# Recognition of a strand edge and its neighbouring helix in a DUF1273 protein

A cysteine sits just past the end of a β-strand in the DUF1273 domain-containing protein from Clostridia, forming a small patch with a threonine and a tyrosine. The starting antibody Fv rests a proline on this patch, pairs with the strand and reaches across to a nearby helix.

Target sequence: MPRESTACFTGHRPEKLPWGYNEADMRCFVLKAELSKMILQAYGCGYTHFIAGGALGADMYAAEAVLELKRTHTDITLELALPFPTFNMNLRGELRERFDTIVLRADKATVCAESYTPYAYMRRNAYMVDSSELLIAIYDHRPGGTKNTVEYARKKGRGIWLLHP

Starting Fv sequence: VH: EVQLVESGGGLVQPGGSLRLSCAASGFSSILYITHWVRQAPGKGLEWVASINALGTRTSYADSVKGRFTISADTSKNTAYLQMNSLRAEDTAVYYCARSYDYTIPGRGSFTGFRYWGQGTLVTVSS VL: DIQMTQSPSSLSASVGDRVTITCRASQSIGNDLAWYQQKPGKAPKLLIYSASNLQSGVPSRFSGSRSGTDFTLTISSLQPEDFATYYCQQFSRRRLLSTFGQGTKVEIK

Backbone model:
Amino acid sequence: MPRESTACFTGHRPEKLPWGYNEADMRCFVLKAELSKMILQAYGCGYTHFIAGGALGADMYAAEAVLELKRTHTDITLELALPFPTFNMNLRGELRERFDTIVLRADKATVCAESYTPYAYMRRNAYMVDSSELLIAIYDHRPGGTKNTVEYARKKGRGIWLLHP
Amino acid sequence: EVQLVESGGGLVQPGGSLRLSCAASGFSSILYITHWVRQAPGKGLEWVASINALGTRTSYADSVKGRFTISADTSKNTAYLQMNSLRAEDTAVYYCARSYDYTIPGRGSFTGFRYWGQGTLVTVSS
Amino acid sequence: DIQMTQSPSSLSASVGDRVTITCRASQSIGNDLAWYQQKPGKAPKLLIYSASNLQSGVPSRFSGSRSGTDFTLTISSLQPEDFATYYCQQFSRRRLLSTFGQGTKVEIK
């Protein structure tokens, strides 16, 4: 897919979100609604390919929002960018089923290292930004991987759209 | 490490049916494709069928379409080959194999069947 | 349908010889080609994936290359344990369709 029509996501894991793992919280519902609107706005700007990570929290919210919009916008595609092949295979129960469902419905999976390494997550984040013209970030300026990805996108001259959790 | 074990082979009359199983262990990614490859006595390798881990995509060689059905049970990490209307030319060792179902930046897709079972013999004879 | 034409069907060579096996695809397949070694009574073993990438644990005397739709497996210095049958294979992950070449039997003089 051309970089010029590709957007990617970054954002916090549940530990850094105000509602944690409680997705029944109204704040989570509001965030997901705002995320869907932002994805639709990006689609209106010509973005048709979306790259999401598979982590719990923002990554899964984004992947699921893209999959929902695909139902009515058949030229939308979802790519999962995973750091290594066994990523999330330690998940159990409903969380594992949720991840597996996202994988099933995605159009493509890209794995950025052949096995776990200390740098696999940074490679995955760099791959997403390098492949995209727009980064949509669920971000509150705290230190961590999300901040590092936003700063990398800025250095690369990518568009950055922020969503405060 | 990943191991694949085939079972269900045996002697069957023409027109009969058999169901082969491929049980996997040691592999924890769902990003794989399971394949059946057969080899008749003294002959080369012939690809038979493929299925992704979740069972949503399947494919068959022309020589077996309409007679063979591949399926998967992700909870048991097992794939199956249901063989109906068997013919003498279906006599072969049947291997299961696995490849990865993802791409790597700069390399494209893995194209190789990295893991193979030991094979199970199917003999179709009166 | 993609056909894979492999040549030669057999060859004899001495230990230390450079051995070359070729495989031609009937249409463009990019780098979607693998090479396998099979010894009698054993399952095939992956040698080369994506046309030119050496599989882990395979000796460096094996190499693969591509020119258009022509693919080559080279054994730079044949060893006694390399006596086997070799197969090329195309596999389209998009279509889940695969074809093996007919095989090349390598015999040691």
């Amino acid at each position: 897919m051309p970089r010029e029509s590709t957007a990617c996501f970054t954002g916090h894991r549940p530990e850094k979100l105000p509602w944690g793992y409680n997705e029944a919280d109204m704040r989570c519902f509001v965030l997901k609604a705002e995320l869907s609107k932002m994805i639709l706005q990006a689609y209106g700007c010509g973005y048709t390919h979306f790259i999401a990570g598979g982590a719990l929290g923002a990554d899964m919210y984004a992947a699921e929002a893209v999959l929902e919009l695909k139902r009515t916008h058949t030229d939308i595609t979802l790519e999962l960018a995973l750091p290594f092949p066994t990523f999330n295979m330690n998940l159990r129960g409903e969380l594992r089923e949720r991840f597996d469902t996202i994988v099933l419905r995605a159009d493509k999976a890209t794995v950025c290292a052949e096995s776990y390494t200390p740098y696999a997550y940074m490679r995955r984040n760099a791959y997403m930004v390098d492949s995209s013209e727009l980064l949509i970030a669920i971000y509150d300026h705290r230190p961590g991987g999300t901040k590092n990805t936003v700063e990398y996108a800025r250095k690369k001259g990518r568009g950055i759209w922020l969503l405060h959790p | 490490e990943v191991q694949l074990v085939e079972s269900g082979g045996g002697l069957v009359q023409p027109g009969g049916s058999l169901r082969l199983s491929c049980a996997a262990s040691g592999f924890s990614s769902i990003l794989y494709i399971t394949h059946w490859v057969r080899q008749a006595p003294g002959k080369g390798l012939e690809w038979v069928a493929s299925i992704n881990a979740l069972g949503t995509r399947t494919s068959y060689a022309d020589s077996v379409k309409g007679r063979f059905t591949i399926s998967a049970d992700t909870s048991k990490n097992t794939a199956y080959l249901q063989m109906n209307s068997l013919r003498a030319e279906d006599t072969a060792v049947y291997y299961c194999a696995r490849s990865y179902d993802y791409t790597i930046p700069g390399r494209g897709s893995f194209t190789g069947f990295r893991y193979w079972g030991q094979g199970t013999l199917v003999t179709v004879s009166s | 349908d993609i056909q894979m034409t492999q040549s030669p069907s057999s060859l004899s060579a001495s230990v230390g010889d450079r051995v070359t096996i070729t495989c031609r695809a009937s249409q463009s397949i990019g780098n979607d080609l693998a090479w396998y070694q099979q010894k009698p009574g054993k399952a095939p073993k992956l040698l080369i994936y994506s046309a030119s990438n050496l599989q882990s644990g395979v000796p460096s005397r094996f190499s693969g290359s591509r020119s258009g739709t022509d693919f080559t497996l080279t054994i730079s210095s044949l060893q006694p344990e390399d006596f086997a049958t070799y197969y090329c294979q195309q596999f389209s992950r998009r279509r889940l369709l695969s074809t093996f070449g007919q095989g090349t039997k390598v015999e040691i003089k």

All structures and outcomes described here are computed predictions, plausible but untested by experiment. Binder residues carry H: for the heavy chain or L: for the light chain, while target residues have no prefix. Numbering is sequential along each chain and follows no antibody scheme.

## 1. H:S29K and H:T103L

H:S29, in CDR-H1, hydrogen-bonds to the backbone of P85. H:T103, in CDR-H3, pairs its backbone with A109 and V111 and hydrogen-bonds to T110. The binder bearing both changes is predicted to stick far worse than the starting design.

No reliable pose emerges, and both are dropped. Leucine lacks threonine's hydroxyl and strand-favoring β-branch, which may weaken the pairing, although the lysine could also be responsible.

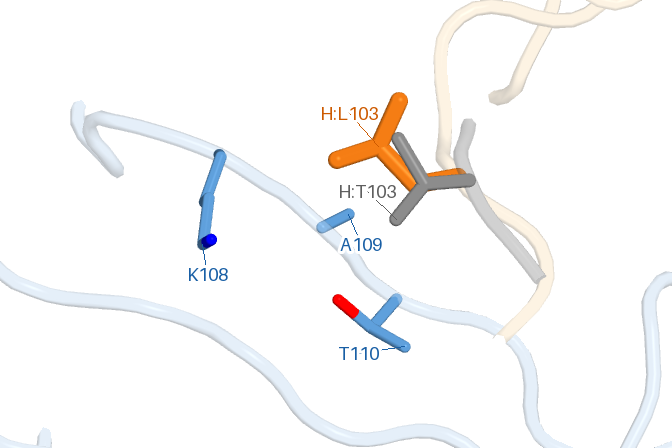
H:T103L beside target K108, A109 and T110, with the old side chain gray, the new one orange and the target's residues blue. Each close-up shows one of several predicted models, with close polar atoms joined by dashes; the text goes by what most predictions agree on, which may be fewer bonds.

## 2. H:I30V and L:F91T

H:I30 lies against D100 and V103 on the helix, while L:F91, in CDR-L3, has no lasting contact with the target. In the model, these changes render the binder about as sticky as before.

Valine keeps both helix contacts, suggesting that isoleucine's extra carbon is dispensable, and L:T91 stays unengaged. H:S28 gains a backbone hydrogen bond to R96 as H:S29 loses its bond to P85. Neither change is kept.

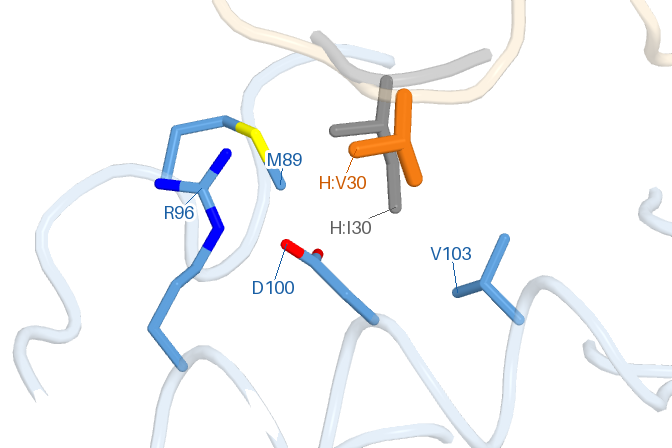
H:I30V with target M89, R96, D100 and V103.

## 3. H:Y102L and H:I104F

In CDR-H3, H:Y102 covers A109 and V111, and H:I104 leans on E114. Here the pair lowers predicted binding sharply.

The Fv cannot be placed with confidence, and the starting design stands. Leucine may cover the small strand side chains less well than a flat ring does, or phenylalanine may crowd the loop.

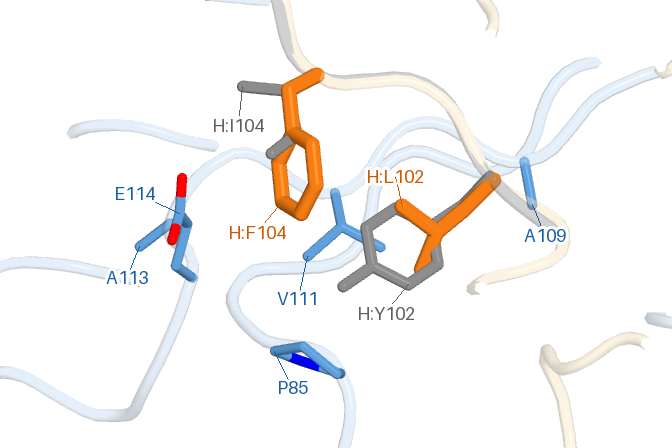
H:Y102L and H:I104F with target P85, A109, V111, A113 and E114.

## 4. H:I104V and H:P105G

H:I104 touches E114, and H:P105 occupies the patch formed by T110, C112 and Y127. With both residues made smaller, the binder is expected to stick worse than the best design so far.

Valine still reaches E114. Glycine makes a backbone hydrogen bond with V111 but leaves the patch uncovered, and the salt bridge from H:R107 to E114 disappears. Losing proline's packing and rigidity plausibly costs more than the new bond repays. Both changes are discarded.

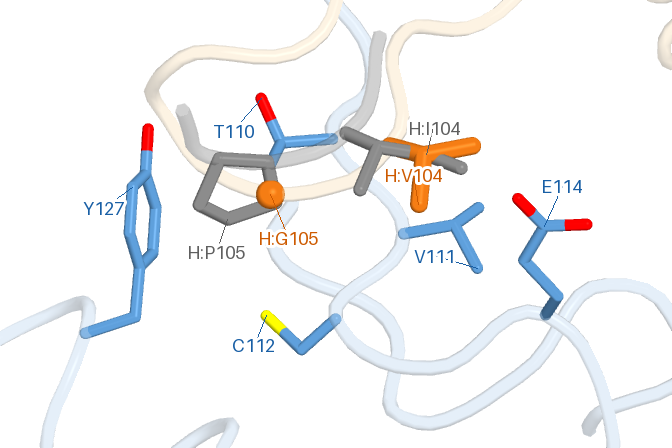
H:P105G and H:I104V with target T110, V111, C112, E114 and Y127.

## 5. H:P105I and H:F110Y

Isoleucine replaces the proline on T110, C112 and Y127, and H:F110, a CDR-H3 residue without a stable target contact, gains a hydroxyl. In the prediction, the pair makes the binder much less sticky.

There is no trustworthy pose to inspect, and neither change is retained. Hydrophobic bulk may be no substitute for the bend that proline imposes, though the tyrosine's share is unknown.

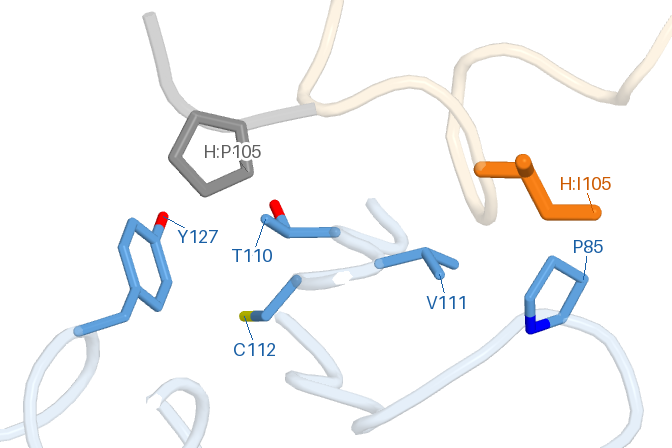
H:P105I, laid onto the earlier design's pose, with target P85, T110, V111, C112 and Y127.

## 6. H:S28T and H:S29W

These CDR-H1 serines face a target loop, where H:S28 grazes T86 and M89 and H:S29 bonds to the backbone of P85. Here the two changes raise predicted binding, and both are carried forward.

H:T28 takes over the hydrogen bond to P85, while the tryptophan only brushes R96. H:L31 leaves A109 for L82 and P85. The gain may come from CDR-H1 settling differently against nonpolar surface, and neither change can be credited alone.

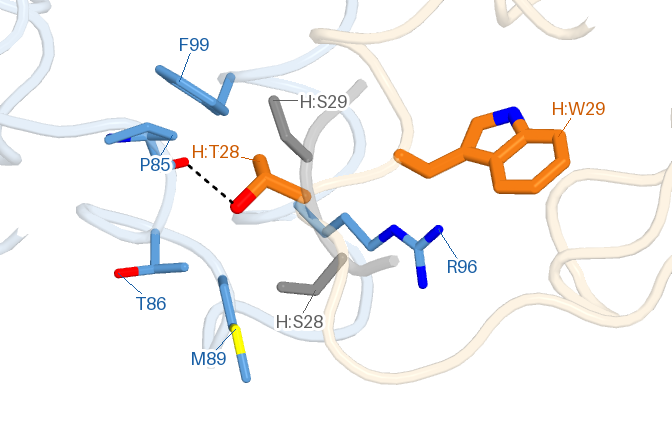
H:S28T and H:S29W with target P85, T86, M89, R96 and F99.

## 7. H:Y32D and H:R107I

H:Y32, in CDR-H1, makes glancing contact with P85, and H:R107, in CDR-H3, forms the salt bridge with E114. The binder bearing these changes is predicted to stick better than the best design so far, and both are kept.

Neither new residue holds a steady contact. The pose shifts, bringing H:F27 onto P85, T86 and M89, while H:T28 loses its bond to P85 and H:L31 leaves L82 and P85. The benefit therefore seems indirect. Salt bridges near solvent often contribute little, which may explain why this one can be spared.

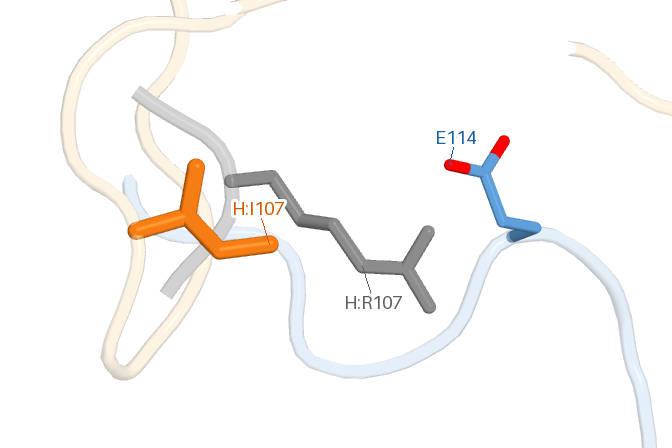
H:R107I with target E114.

## 8. H:F27T and H:P105M

H:F27 now lies across P85, T86 and M89, and H:P105 still sits on T110, C112 and Y127. As modelled, replacing both renders the binder far less sticky, so the pair is rejected.

H:T27 loses hold of the loop. Methionine reaches C112 and Y127 and bonds to V111 through its backbone, but H:T103 loses its packing with K108 and its bond to T110. New contacts from H:I104 and H:I107 to E114 apparently cannot offset the disturbance in two regions.

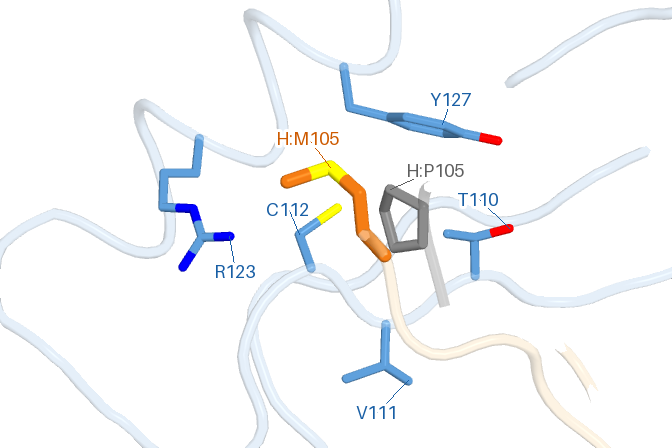
H:P105M with target T110, V111, C112, R123 and Y127.

## 9. H:L54F and H:Y102G

H:L54, in CDR-H2, meets L104 on the helix, and H:Y102 covers A109 and V111. Here the changes greatly lower computed binding and are set aside.

The model finds no dependable pose. Glycine removes the ring and loosens the backbone beside the strand pairing, a likely cause, although the larger residue at H:54 may contribute.

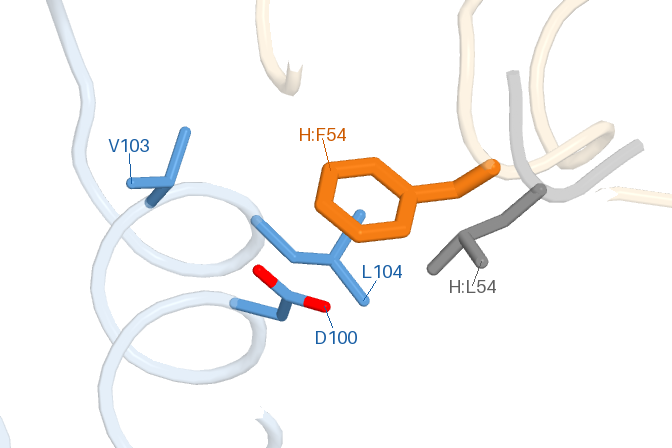
H:L54F with target D100, V103 and L104.

## 10. H:I30Y

H:I30 rests against V103 in the best design so far. The binder bearing tyrosine here, with no other change, is predicted to stick far worse, and isoleucine stays.

The tyrosine reaches M89 and F99 and hydrogen-bonds to the backbone of F87. The pose shifts: H:L54 gains D100, but H:F27 loses P85 and T86, and H:W29 loses a contact with L82. The ring seems too large for the place on the helix that isoleucine or valine fills, so it finds new partners at its neighbours' expense.

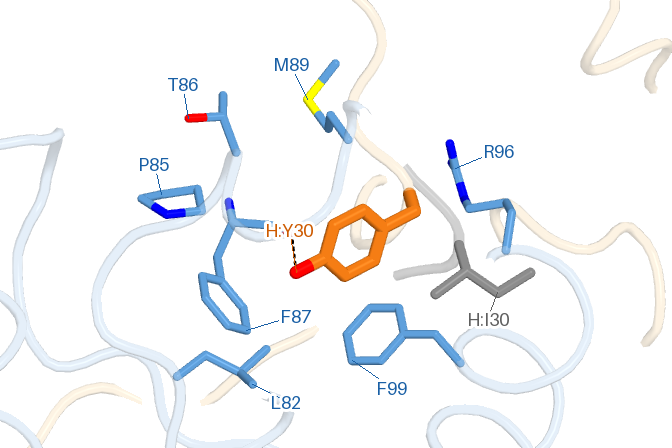
H:I30Y with target L82, P85, T86, F87, M89, R96 and F99.

## 11. H:L31Y and L:Y49N

H:L31 also touches V103, and the framework residue L:Y49 hydrogen-bonds to E114. In the model, changing both leaves the binder much less sticky, and neither change survives.

H:Y31 still meets V103, but the pose moves, H:W29 parts from L82, and L:N49 makes no lasting contact. Extra bulk against the helix, asparagine's shorter reach, or both could account for the loss.

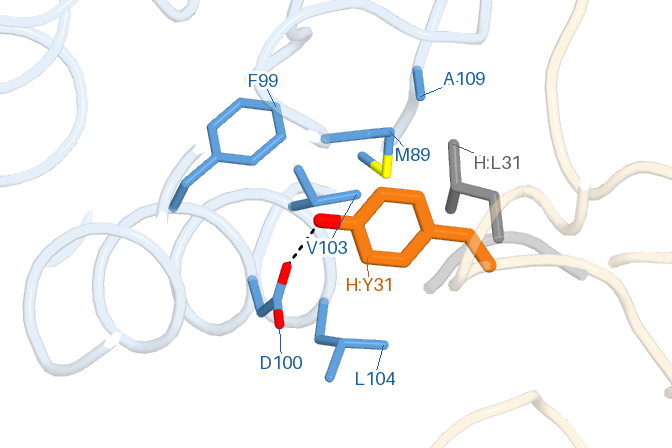
H:L31Y with target M89, F99, D100, V103, L104 and A109.

## 12. H:T28P and H:Y102G

H:T28 only skims M89 and R96, whereas H:Y102 lies on A109 and V111. Here the pair lowers expected binding steeply and is dropped.

Again no convincing pose is found. Proline could distort CDR-H1, but the same result has now followed removal of H:Y102 alongside three different changes, which points to the tyrosine.

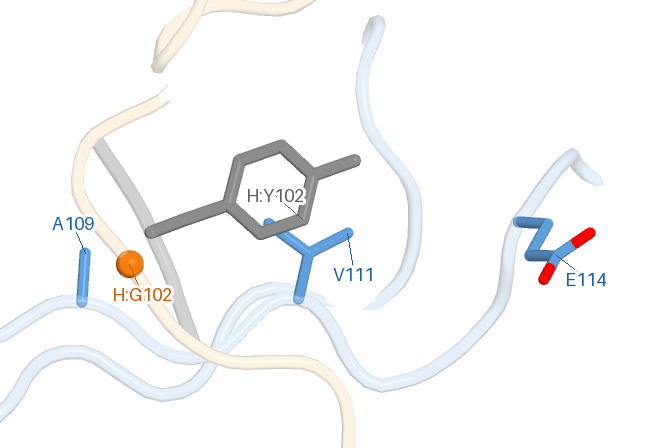
H:Y102G with target A109, V111 and E114.

## 13. H:F27L

The ring of H:F27 spans P85, T86 and M89. The binder bearing leucine instead is predicted to stick better than the best design so far, and the change is adopted.

Leucine keeps only M89. H:W29 gives up L82, settles against T86 and hydrogen-bonds to the backbone of F87, while H:L31 regains A109. A smaller side chain that is still hydrophobic probably makes room for the tryptophan without abandoning the methionine.

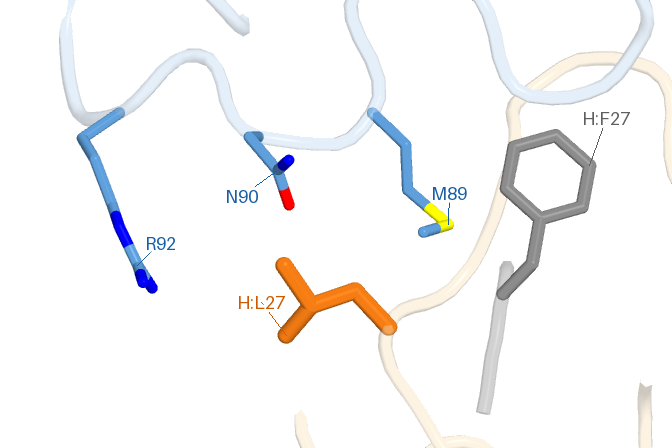
H:F27L, with the old binder laid onto the new pose, beside target M89, N90 and R92.

## 14. L:S56N

L:S56, in CDR-L2, is in marginal contact with E114. In the prediction, asparagine renders the binder neither appreciably more nor less sticky, so serine remains.

The contact with E114 stays faint, as might be expected when one small polar residue replaces another at the rim of an interface.

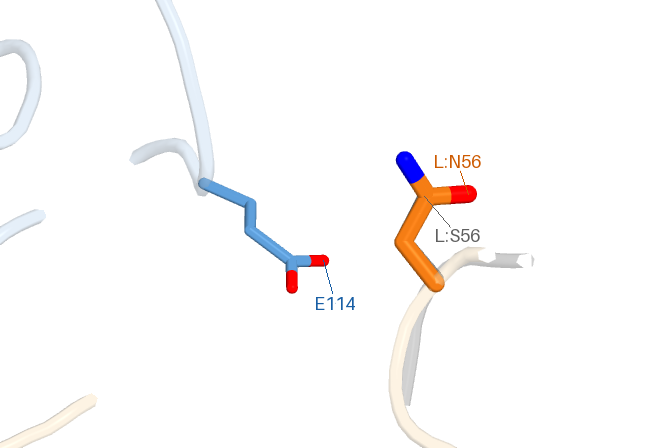
L:S56N with target E114.

## 15. H:L54F and H:T103R

H:L54 touches L104. H:T103 lies against K108, pairs with A109 and V111, and makes further hydrogen bonds to T110 and the A109 backbone. Here the changes lower predicted binding by a wide margin and are not kept.

Arginine preserves the backbone pairing but loses those further bonds and brings a positive charge close to K108. Phenylalanine spreads onto D100 and V103, and H:I30 gains M89, yet H:L27, H:T28 and H:W29 lose M89, R96 and P85 respectively. Repulsion and the missing hydroxyl are likely costs, though the phenylalanine may also displace CDR-H1.

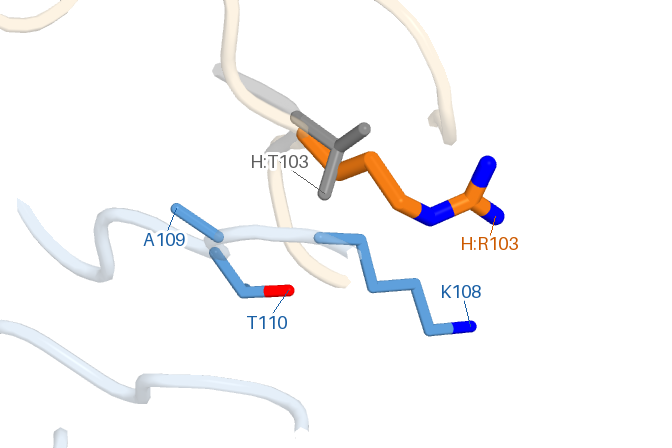
H:T103R with target K108, A109 and T110.

## What this target asks of a binder

The best design overall is candidate 13, which carries H:F27L, H:S28T, H:S29W, H:Y32D and H:R107I. It is predicted to bind far better than the starting Fv, with a confidently modelled interface.

Final Fv sequence: VH: EVQLVESGGGLVQPGGSLRLSCAASGLTWILDITHWVRQAPGKGLEWVASINALGTRTSYADSVKGRFTISADTSKNTAYLQMNSLRAEDTAVYYCARSYDYTIPGIGSFTGFRYWGQGTLVTVSS VL: DIQMTQSPSSLSASVGDRVTITCRASQSIGNDLAWYQQKPGKAPKLLIYSASNLQSGVPSRFSGSRSGTDFTLTISSLQPEDFATYYCQQFSRRRLLSTFGQGTKVEIK

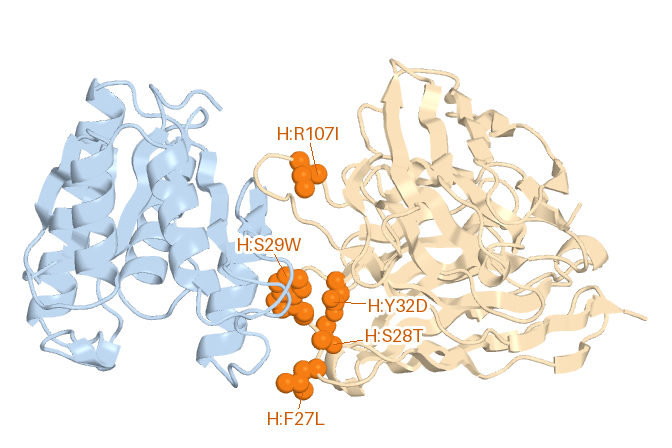
The whole final complex, with the target pale blue, the binder pale orange and the side chains that differ from the start as orange spheres.

Along the strand, the predictions favor an aromatic ring at H:102 over A109 and V111, a threonine at H:103 that combines backbone pairing with a bond to T110, and a proline at H:105 on T110, C112 and Y127. Every candidate that alters one of these fares worse, although each also carries a second change.

On the helix, they favor aliphatic side chains at H:30, H:31 and H:54, around V103 and L104. At the target loop, they favor leucine at H:27 against M89, and tryptophan at H:29 covering P85, T86 and M89 while bonding to the F87 backbone. Between them, H:T28 makes a backbone hydrogen bond to R96. The salt bridge to E114 appears dispensable.

The predictions argue against tyrosine at H:30 and, less certainly, against aromatic rings at H:31 or H:54, positive charge beside K108, and glycine at H:102 or H:105. They favor side chains sized to let their neighbours stay seated, even where a larger one would touch more of the target itself.